Researcher: The target is a bacterial thioredoxin-like fold domain-containing protein.

Target sequence: MSKVKVEFINTCSCCEEYGRIIRSVASGHGDKVEVKIYIAGKDFDYLKKYGPVTRGTMIINGEKRLDTLSREIIEKAVTDALARSGD

Starting nanobody, numbered sequentially: QVKLEESGGGLVQAGGSLRLSCAASERTFITSDVAWFRQAPGAEREFVAVIDSKGGRTYYADSVKGRFTISRDNAKVTVYLQMNNLKREDTAVYFCAVLRRIYTPSGYRLETYWGQGTQVTVSS

The two are predicted to dock like this:
Amino acid sequence: MSKVKVEFINTCSCCEEYGRIIRSVASGHGDKVEVKIYIAGKDFDYLKKYGPVTRGTMIINGEKRLDTLSREIIEKAVTDALARSGD
Amino acid sequence: QVKLEESGGGLVQAGGSLRLSCAASERTFITSDVAWFRQAPGAEREFVAVIDSKGGRTYYADSVKGRFTISRDNAKVTVYLQMNNLKREDTAVYFCAVLRRIYTPSGYRLETYWGQGTQVTVSS
């Protein structure tokens, strides 16, 4: 079973909460979800993969991008990704 | 407000070289990381290279590593992209971007300031 990879590009103090929510949601799935957090303006490794972002952006498996976030959106995106990987 | 001006683009034969320049209007450039991006027709803007504010750390997209070199001259408020061994797939509009964290009473945010772009065309 391949892991779901969740990346978050944090662009401001206002979106740090989403990073915490993503880690909390991921921890509920044990080793099935891995999380990487980038701090825009300090980490620039994400630029070669994803280019510039203007707001906090969640990326699933290097493909699906979500830049309108809430706890519900994060939970659904992770569980949807896990459902696809489990089959 | 940071104003950026790219220059040095043009038409060049494959295997040739160009040096792009990105000049900034404000001293805040000196405390900011600067990146180059490029965009070919019909494609998304893609990362090329980035240099930190002090010039000690650089990162390159895999497609340009070993051929392109990013550098900065803070006295001239300018960042350069030396492009060697150019290939047809390097044809694009090249943009510089200043990546700056802005601190406010409520926290911080990333602001990205873009130039207008300079065309690079690599012919066979």
């Amino acid at each position: 079973m391949s892991k779901v990879k969740v990346e978050f590009i944090n662009t401001c103090s206002c979106c740090e909460e989403y990073g915490r929510i993503i880690r909390s949601v991921a921890s509920g799935h044990g080793d099935k979800v891995e999380v990487k957090i980038y701090i825009a303006g300090k980490d620039f490794d994400y630029l070669k993969k994803y280019g510039p972002v203007t707001r906090g952006t969640m990326i699933i498996n290097g493909e699906k991008r979500l830049d309108t976030l809430s706890r519900e959106i994060i939970e659904k995106a992770v569980t949807d990704a896990l459902a696809r990987s489990g089959d | 407000q940071v104003k950026l001006e790219e220059s040095g683009g043009g038409l060049v034969q494959a295997g040739g070289s160009l040096r792009l320049s990105c000049a900034a209007s404000e001293r805040t450039f000196i405390t900011s990381d600067v990146a180059w991006f490029r965009q070919a027709p019909g494609a998304e803007r893609e990362f090329v290279a980035v240099i930190d504010s002090k010039g000690g750390r650089t990162y390159y997209a895999d497609s340009v590593k070993g051929r392109f070199t990013i550098s900065r001259d803070n006295a001239k408020v300018t960042v350069y992209l030396q492009m060697n061994n150019l290939k047809r797939e390097d044809t694009a509009v090249y943009f510089c971007a200043v990546l700056r964290r802005i601190y406010t009473p409520s926290g911080y945010r990333l602001e990205t300031y873009w130039g207008q772009g300079t065309q690079v065309t690599v012919s066979s």

Modeller: Every structure and outcome here is a prediction, and none rests on a binding measurement.

Researcher: What does p.Tyr103Phe do in the binder's CDR3?

Modeller: Predicted binding is essentially unchanged. Neither ring keeps up a contact with the target, so removing the hydroxyl alters little. The starting design remains the template on which mutations are made.

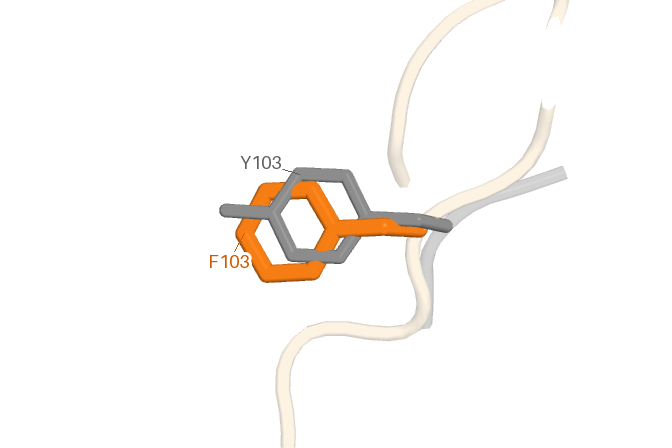
Close-up of p.Tyr103Phe, with the old side chain gray and the new one orange; target residues, blue in these close-ups, are too distant to appear here. These views use one predicted model apiece and draw its polar contacts as dashes; some don't hold up in repeat predictions, and the text doesn't count them.

Researcher: And p.Arg109Tyr, in the same loop?

Modeller: The calculation has no real preference, and the template stands. Arginine rests against the target's loop residue Cys12, while tyrosine only grazes Thr11 and Cys12.

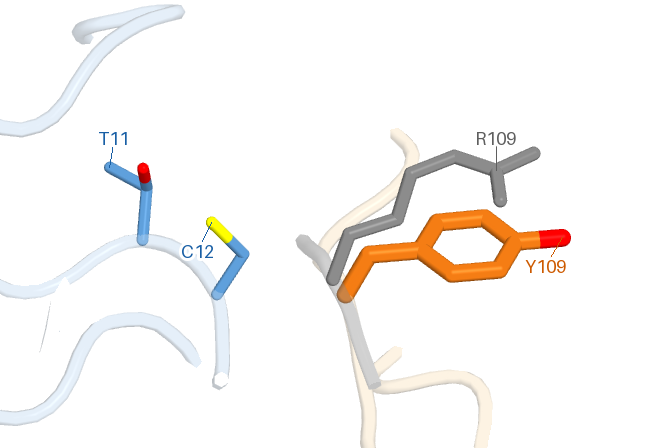
p.Arg109Tyr with target Thr11 and Cys12.

Researcher: How about p.Tyr59Phe in CDR2?

Modeller: It is predicted to bind about as tightly, so Tyr59 stays. Tyrosine lies against the target's Phe44 and Asp45, and phenylalanine against Phe44, Leu47 and Lys48 on the helix. Either ring appears able to cover this patch.

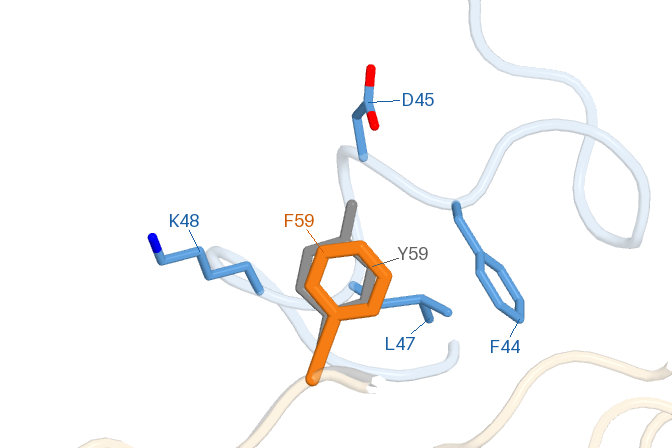
p.Tyr59Phe with target Phe44, Asp45, Leu47 and Lys48, the old binder laid onto the new pose.

Researcher: What happens with p.Arg101Ser in CDR3?

Modeller: Predicted stability hardly moves, and the template is unchanged. Arginine contacts the target's Gly41 and Lys42, putting positive charges close together. Serine removes that repulsion but only brushes Gly41, and the binder's Tyr108 loses its hold on target Glu16. The relief and the lost contacts may cancel.

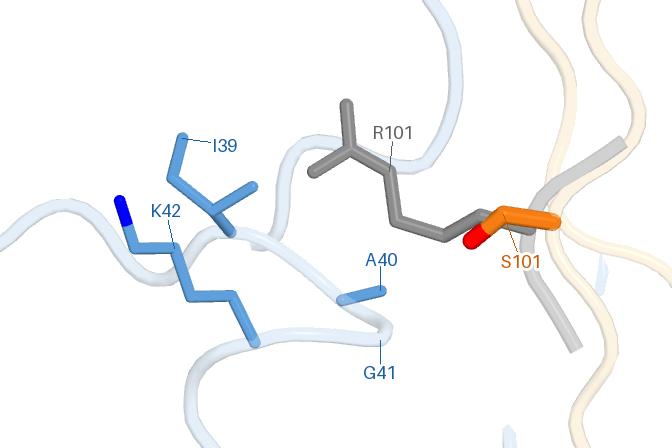
p.Arg101Ser with target Ile39, Ala40, Gly41 and Lys42.

Researcher: What about p.Asp52Leu + p.Arg101Phe, in CDR2 and CDR3?

Modeller: The pair is predicted to bind more tightly and becomes the template. Asp52 touched only the target's Phe44, whereas leucine also reaches Leu47. Phe101 covers target Ala40 and Gly41 with no charge to repel Lys42.

The binder also settles differently. Its Phe47 moves from target Leu47 and Lys48 to Gly51 and Pro52, its Val50 meets that proline, and its Asp33 leaves Phe44. Trading charges for hydrophobic groups plausibly suits these surfaces, but neither mutation can be credited alone.

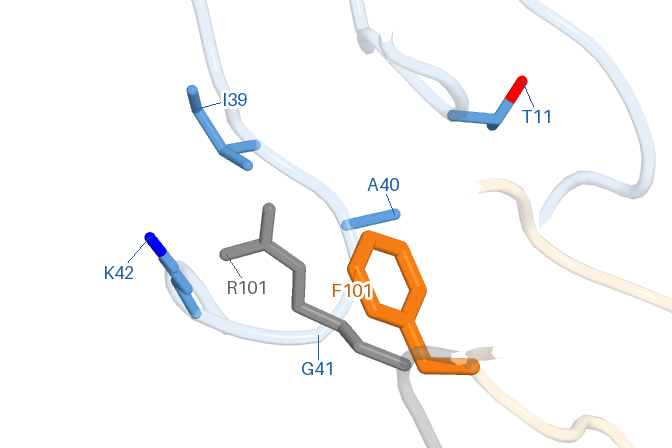
p.Arg101Phe with target Thr11, Ile39, Ala40, Gly41 and Lys42.

Researcher: How does p.Leu52Phe + p.Thr112Gln compare?

Modeller: It is disfavored by the calculation and dropped. Phe52 keeps leucine's partners, target Phe44 and Leu47. In CDR3, Gln112 keeps threonine's contact with target Thr54 and adds a hydrogen bond to its backbone. These contacts don't explain the decline.

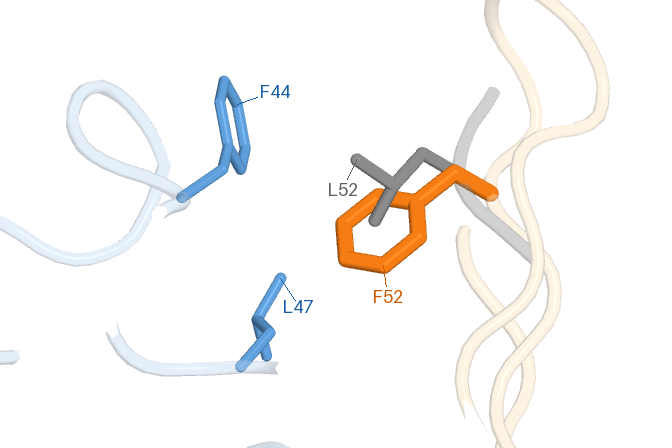
p.Leu52Phe with target Phe44 and Leu47.

Researcher: What does p.Tyr59Arg do?

Modeller: This variant is predicted to bind more weakly, so the template keeps Tyr59. The ring now lies across the target's Leu47 and Lys48, but arginine retains only Lys48, and the binder's Leu110 loses target Thr54. A positive side chain is probably a poor replacement for a ring beside a leucine and a lysine.

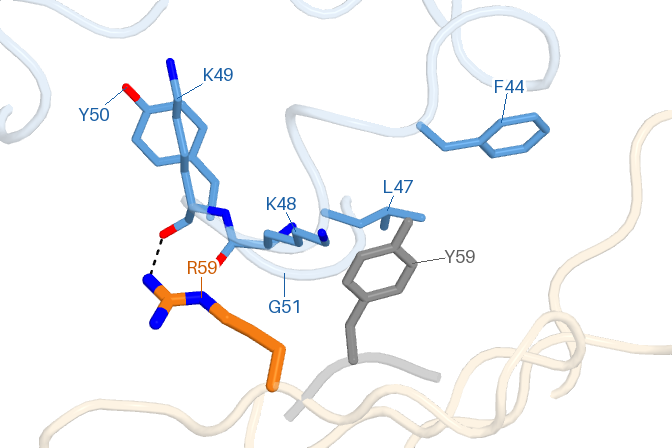
p.Tyr59Arg with target Phe44, Leu47, Lys48 and neighboring residues.

Researcher: And p.Ala35Leu in CDR1?

Modeller: It is predicted to destabilize the complex severely and is discarded. Alanine sits just within reach of the target's Pro52. With leucine, the calculation cannot place the binder reliably, so there are no new contacts to interpret. Lack of room is a possible cause.

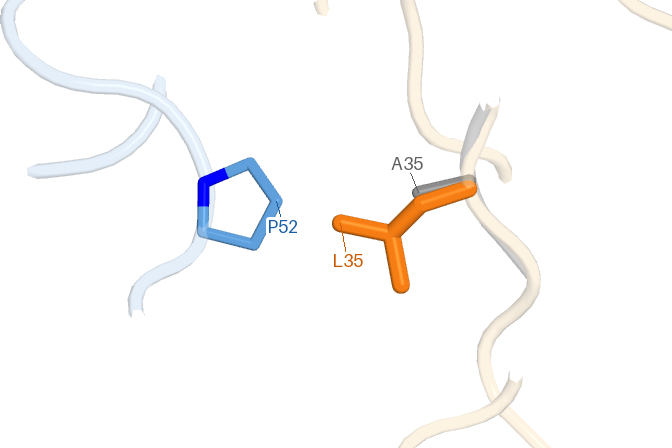
p.Ala35Leu with target Pro52, the variant laid onto the earlier design's pose.

Researcher: What does p.Tyr103Phe do on the current template?

Modeller: Here it is predicted to stabilize the complex, and it is carried forward. Tyr103 only skims the target's Lys42, whereas phenylalanine lies against Gly41 and Lys42, and the binder's Tyr108 gains target Ile39. The same mutation was neutral earlier, so the pose adopted with Leu52 and Phe101 probably puts this loop within useful reach.

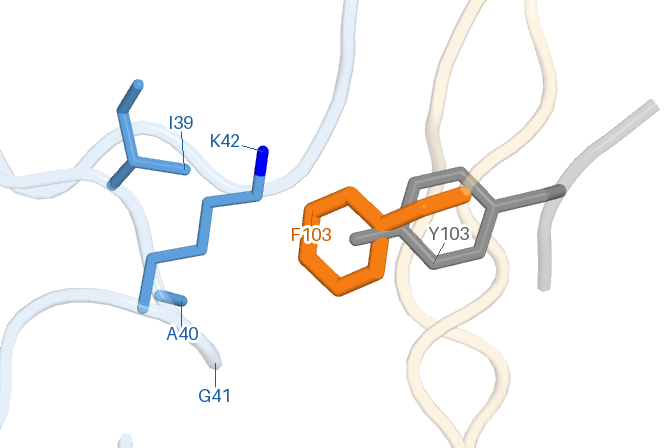
p.Tyr103Phe with target Ile39, Ala40, Gly41 and Lys42.

Researcher: How does p.Leu52Tyr + p.Phe103Asp fare?

Modeller: Weaker binding is predicted, and the template stands. Tyr52 keeps the target's Leu47 but loses Phe44. Asp103 gives up the ring's contacts for a salt bridge with target Lys42. Elsewhere the binder's Phe101, Arg109 and Trp114 gain contacts, while its Leu110 loses Thr54. Even with an attractive charge pair, the combination falls short.

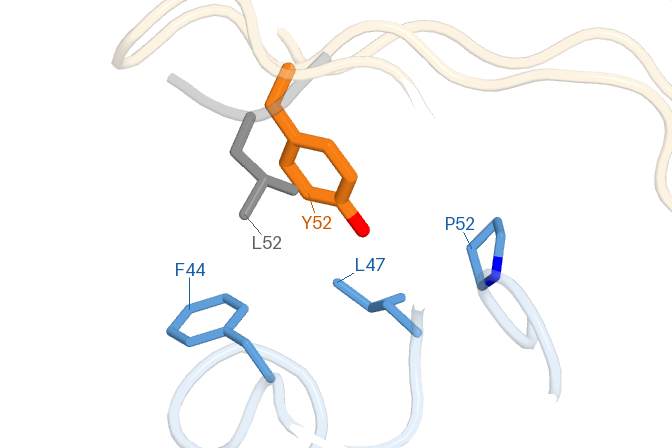
p.Leu52Tyr with target Phe44, Leu47 and Pro52.

Researcher: And p.Leu52Tyr alone?

Modeller: The calculation strongly disfavors it, so Leu52 stays. Tyrosine again loses the target's Phe44, and the binder's Arg109 and Trp114 reaching Cys12 and Thr54 does not compensate. Leucine seems to fit between Phe44 and Leu47 in a way the larger, polar-tipped ring cannot. This also suggests that Asp103 softened the previous loss.

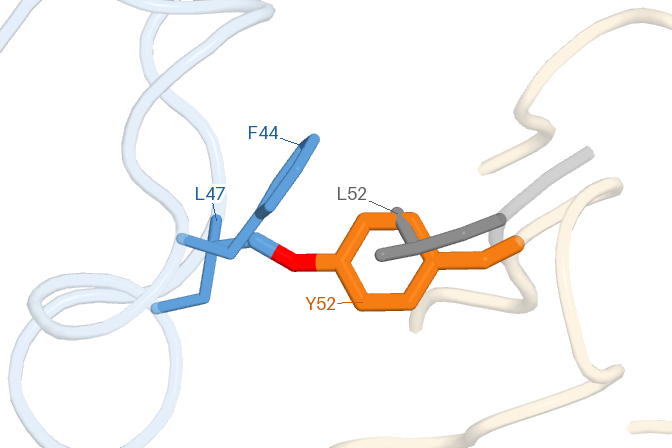
p.Leu52Tyr with target Phe44 and Leu47.

Researcher: What comes of p.Leu52Asn + p.Tyr108Arg?

Modeller: Together they are predicted to destabilize the complex, and neither is kept. Asn52 holds the target's Phe44 but loses Leu47. In CDR3, Tyr108 hydrogen-bonds to target Asn10, Glu16 and Ser13 and nestles against Thr11 through Ser13 and Ile39. Arginine manages only Cys12 and a hydrogen bond to the Thr11 backbone. The binder also shifts, its Phe47 and Val50 leaving target Pro52. Either mutation could be responsible.

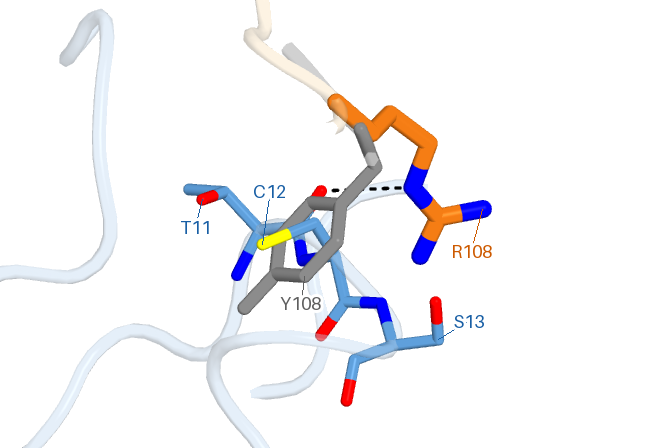
p.Tyr108Arg with target Thr11, Cys12 and Ser13, the old binder laid onto the new pose.

Researcher: What about p.Gly107Asp in CDR3?

Modeller: Tighter binding is predicted, making this the new template. Glycine grazes the target's Ser13, and aspartate has no lasting partner. Next door, Tyr108 exchanges its hydrogen bonds with the Asn10 and Glu16 side chains for bonds to the target backbone at Asn10 and Ala40, and lies against Asn10. The benefit may be indirect, since replacing a flexible glycine can restrict a loop's shape.

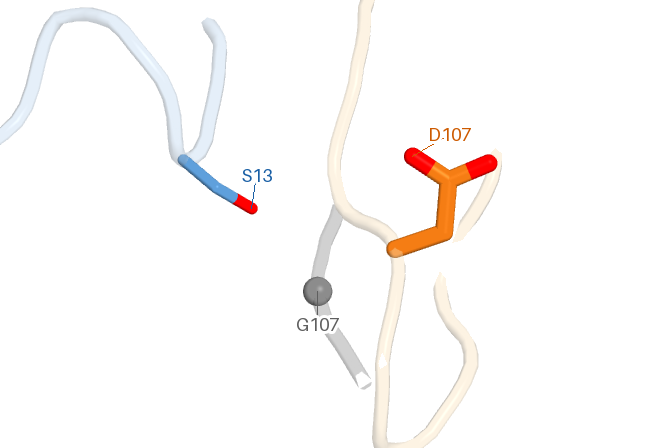
p.Gly107Asp with target Ser13.

Researcher: How does p.Tyr59Met + p.Phe101Leu do?

Modeller: It is predicted to bind far more weakly and is set aside. Met59 trades the target's Leu47 and Lys48 for Phe44 and Asp45. Leu101 only brushes Ala40 and Lys42, where phenylalanine covered Ala40 and Gly41. The binder's Phe103 also loses Gly41 and Lys42. Both aromatic rings go at once, so their shares in the loss are unclear.

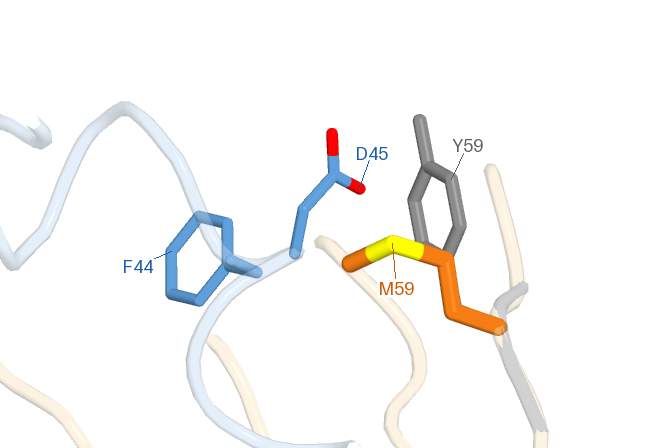
p.Tyr59Met with target Phe44 and Asp45, the old binder laid onto the new pose.

Researcher: And p.Phe101His?

Modeller: Predicted binding is about level, so Phe101 remains. Histidine covers the same target residues, Ala40 and Gly41, and hydrogen-bonds to the Ala40 backbone, while the binder's Tyr108 loses its own bond there. The binder's Phe103 keeps its contacts and adds Ile39. A flat ring seems to suit this loop even when it is polar.

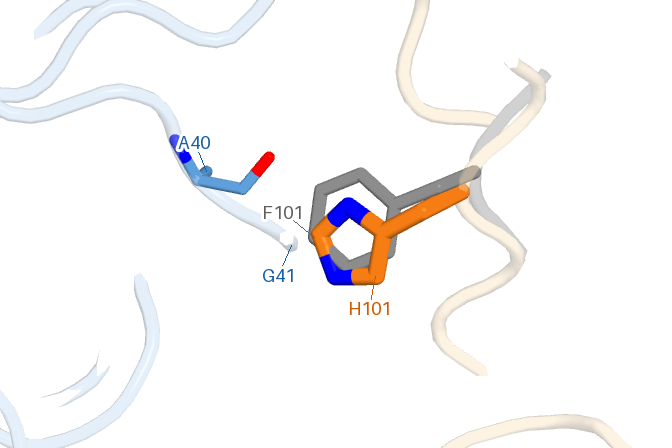
p.Phe101His with target Ala40 and Gly41.

Researcher: What is the effect of p.Leu52Val + p.Tyr108Trp?

Modeller: The calculation disfavors the pair, leaving the template as it is. The shorter Val52 reaches the target's Phe44 but not Leu47. Trp108 preserves tyrosine's packing and its bonds with Ser13, but hydrogen-bonds to Glu16 in place of the Asn10 and Ala40 backbone. Either loss could matter.

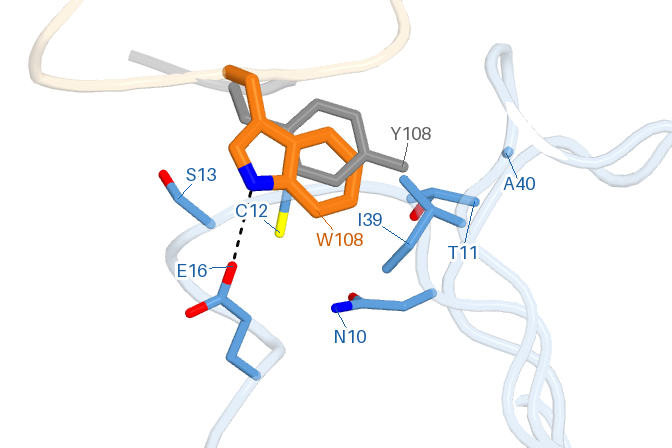
p.Tyr108Trp with target Asn10 through Ser13, Glu16, Ile39 and Ala40.

Researcher: And p.Tyr59Phe + p.Phe101Leu?

Modeller: Much weaker binding is predicted, and neither mutation is adopted. Phe59 preserves the contacts with target Leu47 and Lys48. Leu101 keeps Gly41 but loses Ala40, and the binder's Phe103 again comes away from Gly41 and Lys42. Leu101 is the likelier cause, since both steps containing it share that loss and Phe59 was neutral on the starting design, but it is never tested alone.

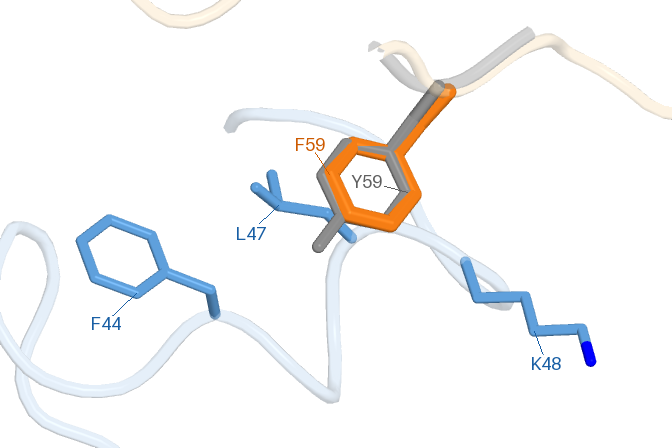
p.Tyr59Phe with target Phe44, Leu47 and Lys48.

Researcher: Which design is best overall?

Modeller: The one carrying p.Asp52Leu + p.Arg101Phe + p.Tyr103Phe + p.Gly107Asp. It is predicted to bind far more tightly than the starting design, with moderate confidence in the modelled interface.

Final sequence: QVKLEESGGGLVQAGGSLRLSCAASERTFITSDVAWFRQAPGAEREFVAVILSKGGRTYYADSVKGRFTISRDNAKVTVYLQMNNLKREDTAVYFCAVLRFIFTPSDYRLETYWGQGTQVTVSS

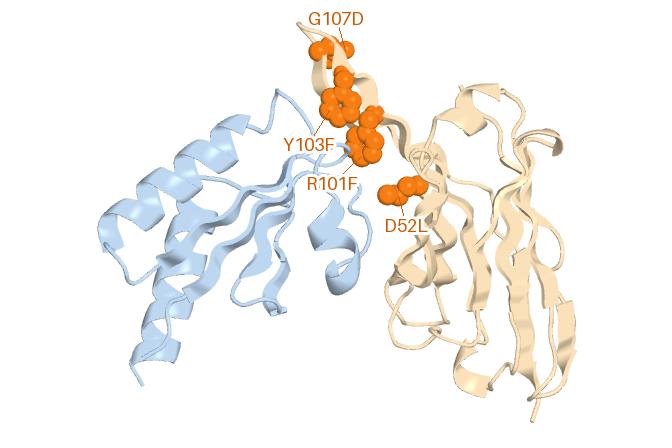
The final complex, with the target pale blue, the binder pale orange and the side chains that differ from the start as orange spheres.

Researcher: What does this target want from a binder?

Modeller: The predictions favor hydrophobic cover for the target's helix, with binder Leu52 spanning Phe44 and Leu47 and an aromatic residue at 59 across Leu47 and Lys48. The target's Pro52 is surrounded by the binder's Phe37, Phe47, Val50 and Leu99, with a small alanine preferred at nearby 35.

Along the target's Ala40 to Lys42 loop, they favor rings: phenylalanine or histidine at binder position 101, and phenylalanine at 103. The binder's Tyr108 engages target Asn10 through Ser13, Ile39 and Ala40, with aspartate preferred to glycine at 107. The binder's Leu110 pairs its backbone with target Thr11 and joins Thr112 against Thr54.

The predictions count against binder Tyr52, Arg59 and Leu35 individually. Leu101, other replacements at 52 and replacements of Tyr108 are disfavored only in pairs, so those warnings are less certain. An added hydrogen bond or salt bridge does not by itself mean tighter predicted binding.